# Mutational analysis of an antibody Fv designed against a VanZ like protein

The target was a VanZ like protein from *Flavobacterium*.

Target sequence: MKINVLIFLWSVSLVSQTDIKQDKLAHFGAGALVSSLSYAVIYKHTKNAPKSLLYSTACAFLVGTAKEVYDIKHGKEGFGAEDLLVTTFGGFMTSSVITITIKDKGKRKQLEKIEQLKKKSSRP

Starting heavy chain (HC) and light chain (LC), each numbered sequentially: VH: EVQLVESGGGLVKPGGSLRLSCAASGYTIDGYVMHWVRQAPGKGLEWIGYIFPAFDLKHYNEKFKTRFTISVDKAKNSAYLQMNSLRAEDTAVYYCTRSSVFPPYLDYWGQGTLVTVSS VL: DIQMTQSPSSLSASVGDRVTITCRASEDIGFLLAWYQQKPGKVPKLLIYDDDTLYTGVPSRFSGTGSGTDYTLTISSLQPEDVATYFCQQLFILPLTFGQGTKLEIK

Predicted starting complex, target first:
Amino acid sequence: MKINVLIFLWSVSLVSQTDIKQDKLAHFGAGALVSSLSYAVIYKHTKNAPKSLLYSTACAFLVGTAKEVYDIKHGKEGFGAEDLLVTTFGGFMTSSVITITIKDKGKRKQLEKIEQLKKKSSRP
Amino acid sequence: EVQLVESGGGLVKPGGSLRLSCAASGYTIDGYVMHWVRQAPGKGLEWIGYIFPAFDLKHYNEKFKTRFTISVDKAKNSAYLQMNSLRAEDTAVYYCTRSSVFPPYLDYWGQGTLVTVSS
Amino acid sequence: DIQMTQSPSSLSASVGDRVTITCRASEDIGFLLAWYQQKPGKVPKLLIYDDDTLYTGVPSRFSGTGSGTDYTLTISSLQPEDVATYFCQQLFILPLTFGQGTKLEIK
Repeated sequence: MKINVLIFLWSVSLVSQTDIKQDKLAHFGAGALVSSLSYAVIYKHTKNAPKSLLYSTACAFLVGTAKEVYDIKHGKEGFGAEDLLVTTFGGFMTSSVITITIKDKGKRKQLEKIEQLKKKSSRP
Repeated sequence: EVQLVESGGGLVKPGGSLRLSCAASGYTIDGYVMHWVRQAPGKGLEWIGYIFPAFDLKHYNEKFKTRFTISVDKAKNSAYLQMNSLRAEDTAVYYCTRSSVFPPYLDYWGQGTLVTVSS
Repeated sequence: DIQMTQSPSSLSASVGDRVTITCRASEDIGFLLAWYQQKPGKVPKLLIYDDDTLYTGVPSRFSGTGSGTDYTLTISSLQPEDVATYFCQQLFILPLTFGQGTKLEIK
């Protein structure tokens, strides 16, 4: 499951190396930050990874929308749908990585525990 | 080669102010998160806060929120920690340190700058 | 805030010993934990992140494991250069918090 983390890190690194895409890096990073922060809060209270993924992605979308409304009021000529999509995608990718990490590592730890219990129960 | 160099530490009286600088080289600070962490002499590590320069997103430990301010100058590739209303318990080595946006593990550290708050 | 409690606070061991340091979080941190090494007079250095991922350039004698609230750093065969204070840090929720440190010495 580290492949998704590598793809995420590679994508962020690639975007940061192009001057034309500095704005997109900022939106992606902002979405990732908002989602990771909200994920932690939601997961702390719900212990439900699917809800945490859904609601943290929604938080990134709401922040991205608010940013675009602010930009329009301060002189931007149109709603930046691409910027909103990049912010929301950054949030979704980050929350997906967190969800996969918790689920995958949790399953491995449970399997290790079951193997230990099987060893105990097989003793004469 | 990624390097972080802190400066601006020194001796200051209680109630005083001090501005720390963190000069980054070997990378552009816009794509990473810059943290401030302190360590009192002989003590453990304490997280102060961070900034994501590309979006000017800041978060502070509540303990410092009213007295400390983090900022950046992207043109100088540098971050700053403004410390006001300093107290004796603020005596520590102050580090700037870097992480990716997620997860926030601290992969590069400066050498630290000592701040001493004493009468 | 999530409190991180390390044990032991200090320990002494012989070269070649297996050393184990534990870190307990006050809440589930979802494997989002890092370990740092601080040698005397030096700055902290990242050893392990995300519970069990070894940072680049870190010797393979270091390993991490854990789940939920309980995490462990292991040095499989202690070397003289491993004299340091070791800190855990949770990466899950702000404020980021560190354990109080474990000072490791050679007998």

All structures and binding outcomes described here were predicted by computation rather than measured.

## 1. HC F55L

The HC F55L mutant was expected to be a far weaker binder than the starting design, which served as the first reference. HC F55, in CDR-H2, had rested against target A26, A30 and K67. With leucine in its place, the complex could not be modelled reliably. The loss suggested that hydrophobicity alone was insufficient here, perhaps because a flat ring covers small alanines and a lysine side chain better than a shorter, branched group does.

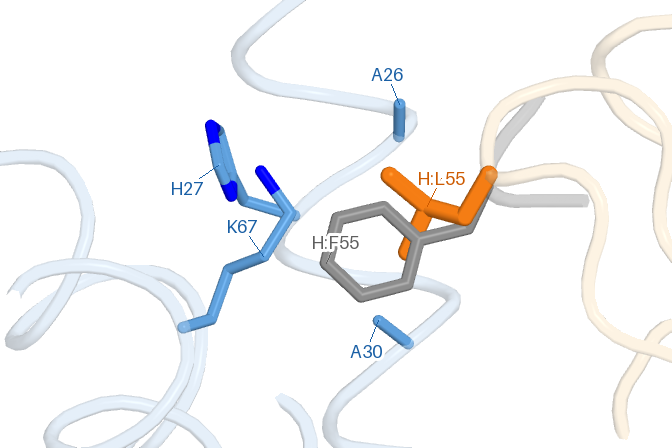
HC F55L beside target A26, H27, A30 and K67, with the old side chain in gray, the new one in orange and target residues in blue. Each close-up shows one of several predicted models, with close polar atoms joined by dashes; the description keeps to bonds found in a majority of the models.

## 2. HC A54E/F55L

Together, HC A54E/F55L were expected to reduce affinity. In the reference, these adjacent CDR-H2 residues both touched target A26, with HC F55 also reaching target A30 and K67. The mutant had no dependable binding geometry and was discarded. Its predicted loss was smaller than with HC F55L alone, so glutamate may have compensated in part, although no contact could be identified to explain this.

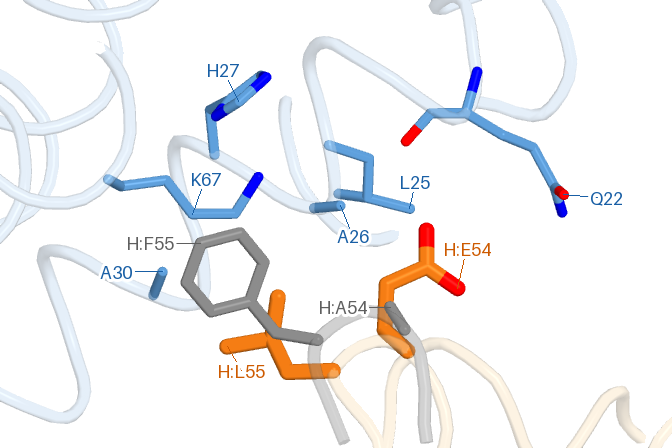
HC A54E/F55L with target Q22, L25, A26, H27, A30 and K67.

## 3. HC V33I/LC F31Y

Combining HC V33I with LC F31Y was expected to leave affinity essentially unchanged. HC V33, in CDR-H1, had no consistent contact with the target, and the longer isoleucine only grazed target L33. In CDR-L1, tyrosine preserved the packing of LC F31 against target I102, K105, G106 and K109 and added a hydrogen bond to the G106 backbone. These additions brought no evident net benefit, and neither mutation was retained.

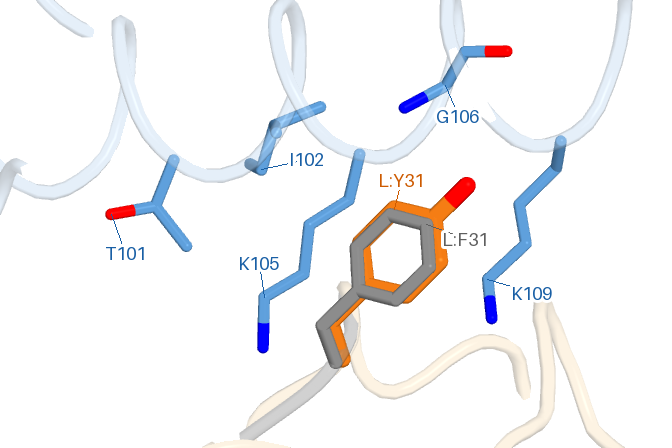
LC F31Y with target T101, I102, K105, G106 and K109.

## 4. LC F31N

A large reduction in affinity was expected from LC F31N. The phenylalanine had lain along target I102, K105, G106 and K109, whereas the asparagine mutant could not be placed on the target with confidence. Although lysines end in a charge, their side chains are largely hydrocarbon. A small polar amide was probably a poor cover for this surface, and the reference was kept.

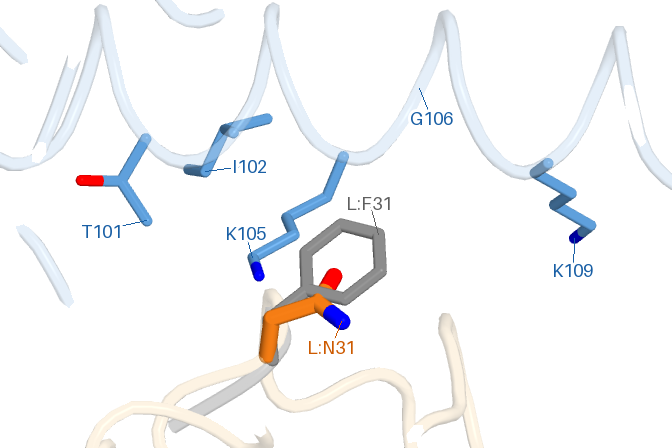
LC F31N with target T101, I102, K105, G106 and K109.

## 5. LC F92Y

LC F92Y was expected to give a much weaker binder. The original CDR-L3 phenylalanine sat against target A40 and Y43, and adding a hydroxyl left the binding mode uncertain. One possible reading was that the ring fitted too closely to accommodate an extra polar group, but no reliable structure was available to confirm it. Phenylalanine remained in place.

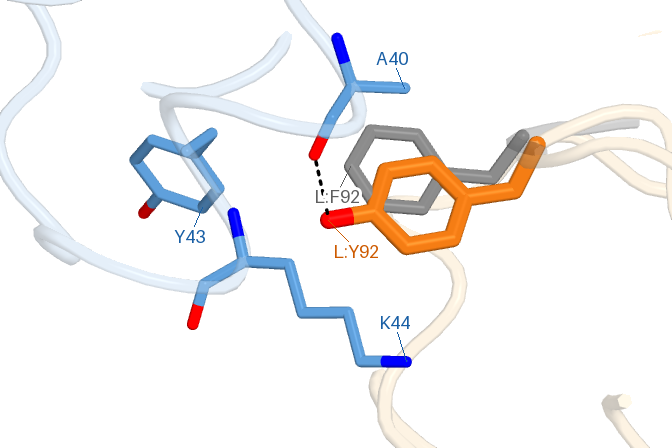
LC F92Y with target A40, Y43 and K44.

## 6. HC F55Y

HC F55Y was expected to enhance affinity. Like the phenylalanine, the tyrosine packed against target A30 and K67, but it exchanged the contact with target A26 for one with H27, to which it also formed a hydrogen bond. The gain probably came from preserving the aromatic surface while offering a polar group to a nearby partner. This mutant became the reference.

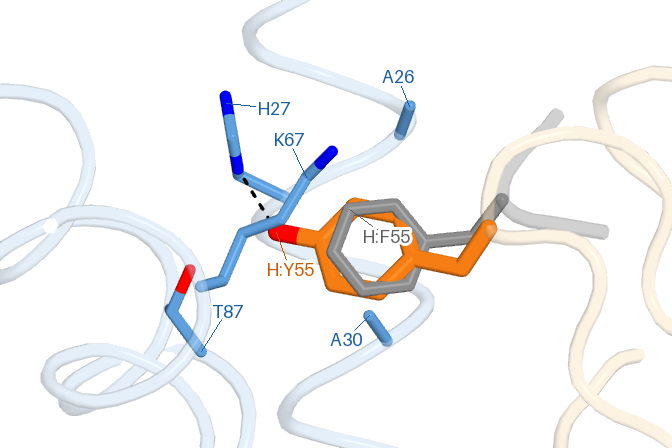
HC F55Y with target A26, H27, A30, K67 and T87.

## 7. HC F102D

With HC F102D, the Fv was expected to be a far weaker binder. HC F102 extended from CDR-H3 onto target S36, T94 and I98, and no credible complex was obtained with aspartate. The mutation removed a large nonpolar surface and introduced a charge at a patch with no opposite charge to meet it. Both effects plausibly contributed, and it was not adopted.

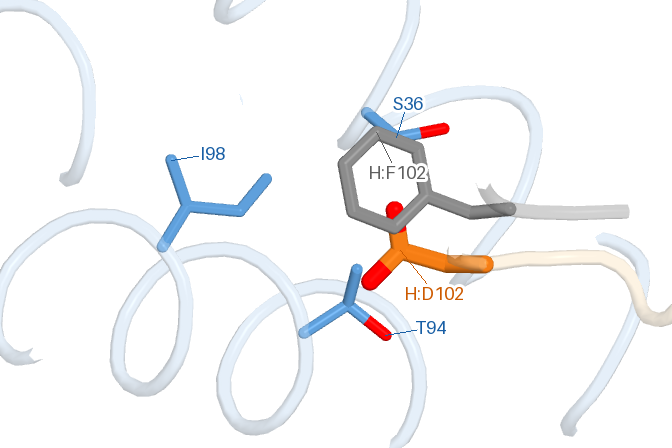
HC F102D with target S36, T94 and I98.

## 8. LC D50V

Little change in affinity was expected from LC D50V. The CDR-L2 aspartate had been linked to target K105 by a backbone hydrogen bond, while valine only brushed target N4, T101 and K105. Elsewhere, LC T53 gained a hydrogen bond to target N4, and the backbone hydrogen bond between LC G66 and target K109 disappeared. These polar contacts appeared to be exchangeable at little cost, and the reference stood.

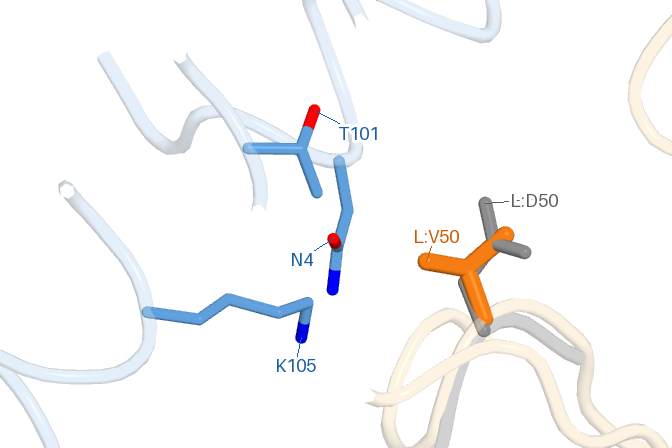
LC D50V with target N4, T101 and K105.

## 9. LC F92M

The mutation LC F92M was expected to reduce affinity sharply. Where phenylalanine had met target A40 and Y43, methionine yielded no well-defined complex. Methionine is hydrophobic but flexible, and it lacks a flat face. Taken with the tyrosine mutant, this suggested that the site required both the shape of the ring and its wholly nonpolar character, so LC F92 was again kept.

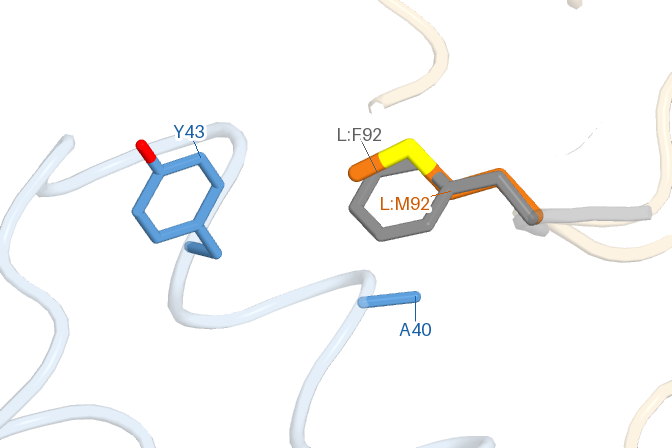
LC F92M with target A40 and Y43.

## 10. HC F52Y/LC I93L

The double mutant HC F52Y/LC I93L was expected to be a stronger binder. In CDR-H2, tyrosine maintained the packing of HC F52 against target G29, A30 and L33 and added a hydrogen bond to the backbone of target A26. In CDR-L3, leucine kept the contacts of LC I93 with target A40 and V41 and also reached K44. Meanwhile, HC V101 lost its contact with target L33, and LC G66 its backbone hydrogen bond to target K109.

Each mutation extended an existing set of contacts, so either or both could have produced the gain. Both were carried into the new reference.

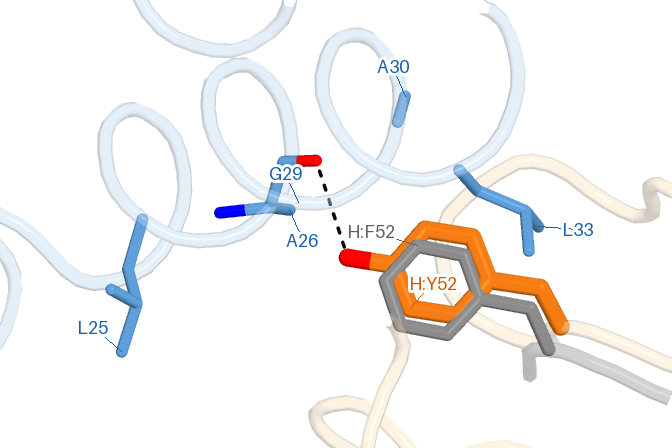
HC F52Y with target L25, A26, G29, A30 and L33.

## 11. HC F102Y/LC F31I

HC F102Y/LC F31I was expected to bind about as strongly as the reference. Tyrosine at HC 102 occupied the same patch of target S36, T94 and I98 as phenylalanine had. Isoleucine at LC 31 retained only target K105, giving up I102, G106 and K109. Target K109 also lost its salt bridge with LC D51 and its hydrogen bond with LC T65, while LC F92 no longer touched target Y43.

The contacts did not readily explain why these losses cost so little. Unless the mutations offset each other, LC 31 appeared to accept a nonpolar side chain without a ring. Neither was carried forward.

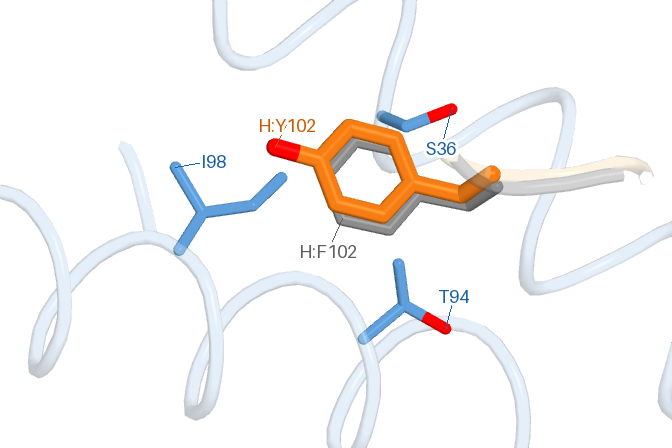
HC F102Y with target S36, T94 and I98.

## 12. HC Y55N

A much weaker binder was expected to result from HC Y55N. In the current reference, the tyrosine formed hydrogen bonds with target H27 and T87 and lay against H27, A30 and K67. The shorter asparagine reached only target A26, packing against it and hydrogen bonding to its backbone.

Neighboring contacts shifted too. HC Y52 lost its hydrogen bond to target A26 and its contact with A30, and HC Y50 parted from target L33. New contacts from HC A54, L57 and V101 to target L25, L33 and A32, respectively, evidently did not compensate. As with leucine, the result pointed to a need for the reach and surface of a ring, and tyrosine was retained.

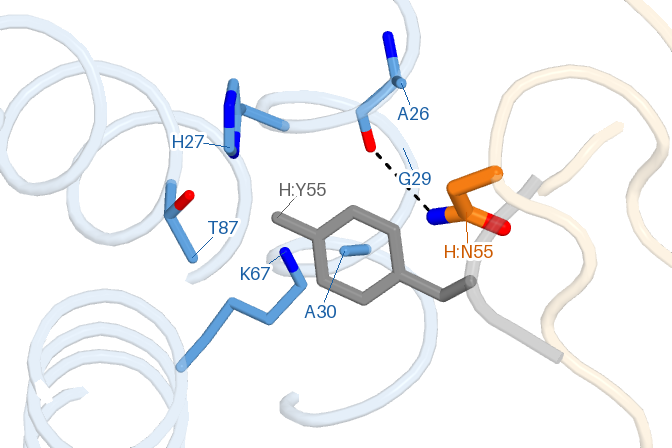
HC Y55N with target A26, H27, G29, A30, K67 and T87.

## 13. HC V101P

An enhancement of affinity was expected for HC V101P. The CDR-H3 valine had touched only target G29, whereas proline contacted both G29 and L33. In addition, HC V33 met target L33, HC Y52 gained a hydrogen bond to the backbone of target A30, and HC Y55 reached target V63. Proline restricts backbone motion, so it may have held the loop in a shape that seated the heavy chain more closely on the helix. The mutant replaced the reference.

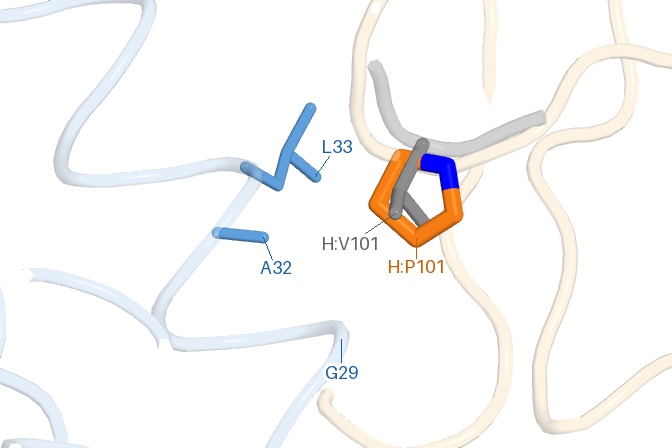
HC V101P with target G29, A32 and L33.

## 14. HC H59F/LC G30L

Introducing HC H59F/LC G30L was expected to produce a stronger binder. In CDR-H2, phenylalanine took over the contact of HC H59 with target L37, giving this aliphatic residue a less polar partner. In CDR-L1, LC G30 had made no persistent contact, whereas leucine packed against both target Y43 and I102. The contact between HC V33 and target L33 was lost.

Greater burial of hydrophobic surface was a likely source of the gain, although it could not be assigned to either mutation alone. The pair was incorporated into the reference.

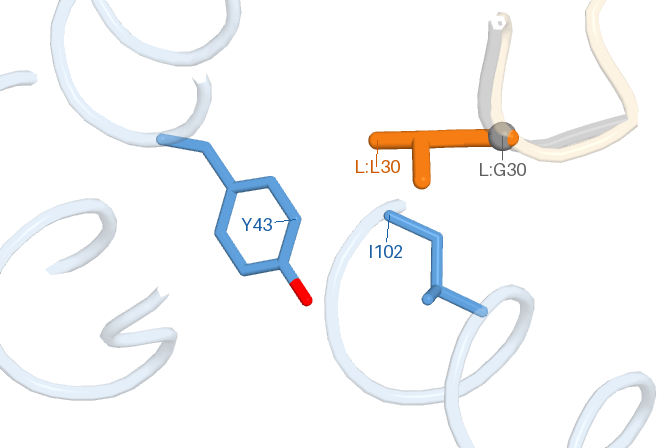
LC G30L with target Y43 and I102.

## 15. HC Y52Q

HC Y52Q was expected to have no appreciable effect on affinity. Glutamine preserved the tyrosine's hydrogen bond to the backbone of target A26 and its packing against A30 and L33, but lost the bond to the A30 backbone and the contact with G29. Nearby, HC V33, A54 and Y55 gained packing against target L33, A26 and T87, respectively. A ring thus seemed dispensable when another long side chain could provide similar interactions. With no advantage predicted, tyrosine stayed.

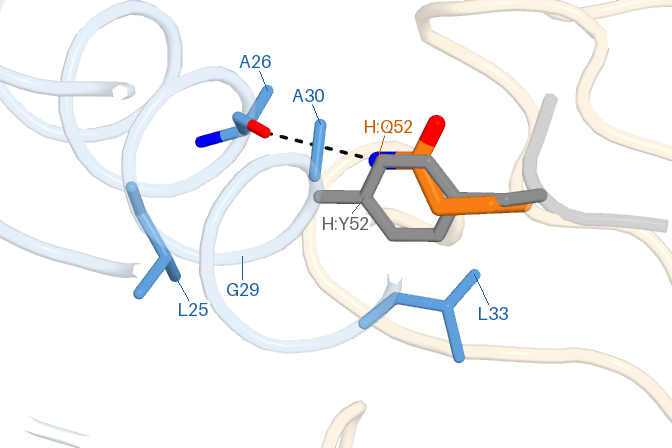
HC Y52Q with target L25, A26, G29, A30 and L33.

## 16. LC L30M/F31Y

The LC L30M/F31Y mutant was expected to be neither a stronger nor a weaker binder. Methionine reproduced the contacts of leucine with target Y43 and I102, and tyrosine those of phenylalanine with target K105 and K109. Salt bridges appeared between LC D51 and target K109 and between LC D52 and target R108. They brought no clear benefit, possibly because water competes effectively for such charges. The reference was unchanged.

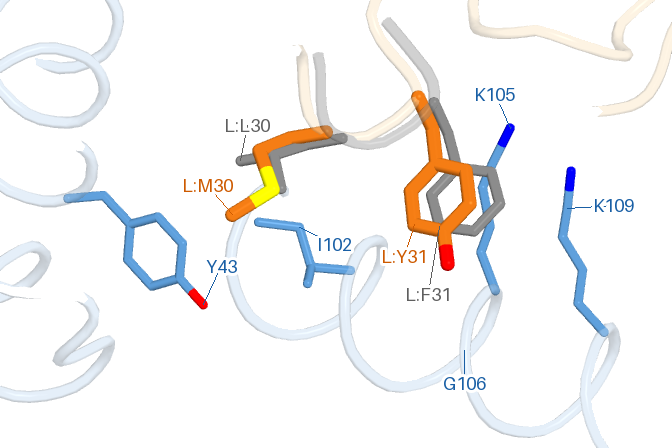
LC L30M/F31Y with target Y43, I102, K105, G106 and K109.

## 17. HC F102G

HC F102G was expected to reduce affinity. The packing of phenylalanine against target S36, T94 and I98 gave way to marginal contacts with target A32, S36 and T94. A new hydrogen bond between the backbones of HC P101 and target L33 apparently did not make up for the missing ring. The predicted loss was milder than that from aspartate in an earlier reference, consistent with a misplaced charge costing more than an empty space. The mutation was rejected.

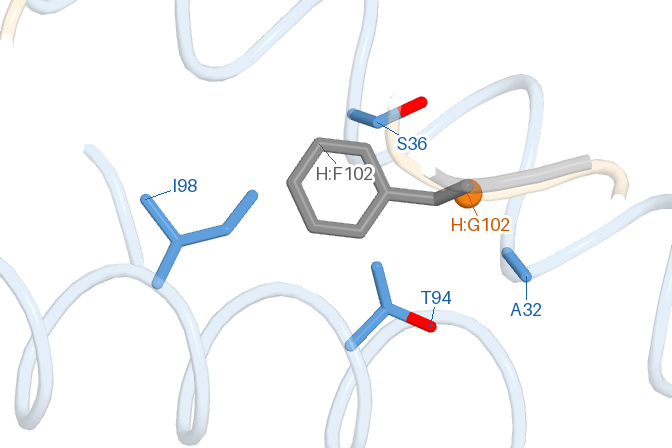
HC F102G with target A32, S36, T94 and I98.

## The final design and the requirements of the target

The best design overall was mutant 14, which carried HC F52Y/F55Y/H59F/V101P and LC G30L/I93L. It was expected to be a far stronger binder than the starting design, and its interface was modelled with confidence.

Final sequences: VH: EVQLVESGGGLVKPGGSLRLSCAASGYTIDGYVMHWVRQAPGKGLEWIGYIYPAYDLKFYNEKFKTRFTISVDKAKNSAYLQMNSLRAEDTAVYYCTRSSPFPPYLDYWGQGTLVTVSS VL: DIQMTQSPSSLSASVGDRVTITCRASEDILFLLAWYQQKPGKVPKLLIYDDDTLYTGVPSRFSGTGSGTDYTLTISSLQPEDVATYFCQQLFLLPLTFGQGTKLEIK

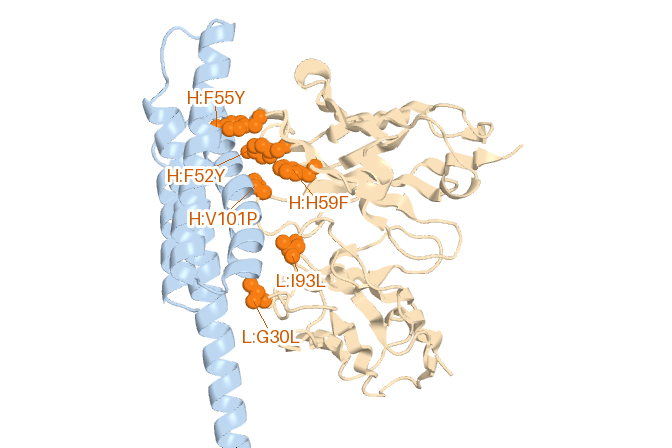
The whole final complex, with the target in pale blue, the binder in pale orange and the side chains that differ from the start as orange spheres.

The predictions favored aromatic side chains at three main positions on this helical surface. HC 55 was best served by tyrosine, which covered target A30, V63 and K67 while hydrogen bonding to H27 and T87. LC 92, against target A40, preferred phenylalanine to both alternatives tested. HC 102 called for a ring over target S36, T94 and I98, with tyrosine tolerated in a double mutant.

Around these positions, the predictions favored proline at HC 101, against target G29 and L33, and accepted tyrosine or glutamine at HC 52, within hydrogen bonding distance of the target A26 backbone. LC 31 suited a largely nonpolar side chain along target K105. Phenylalanine at HC 59 against target L37, leucine at LC 30 against target Y43 and I102, and leucine at LC 93 against target A40, V41 and K44 all belonged to favorable pairs, though their individual contributions were unresolved.

The predictions argued against leucine or asparagine at HC 55, aspartate or glycine at HC 102, asparagine at LC 31, and tyrosine or methionine at LC 92. Additional salt bridges from CDR-L2 showed no evident advantage. Overall, they favored preserving the key rings, extending nonpolar contact around them, and adding a hydroxyl where it had a partner and left the packing intact.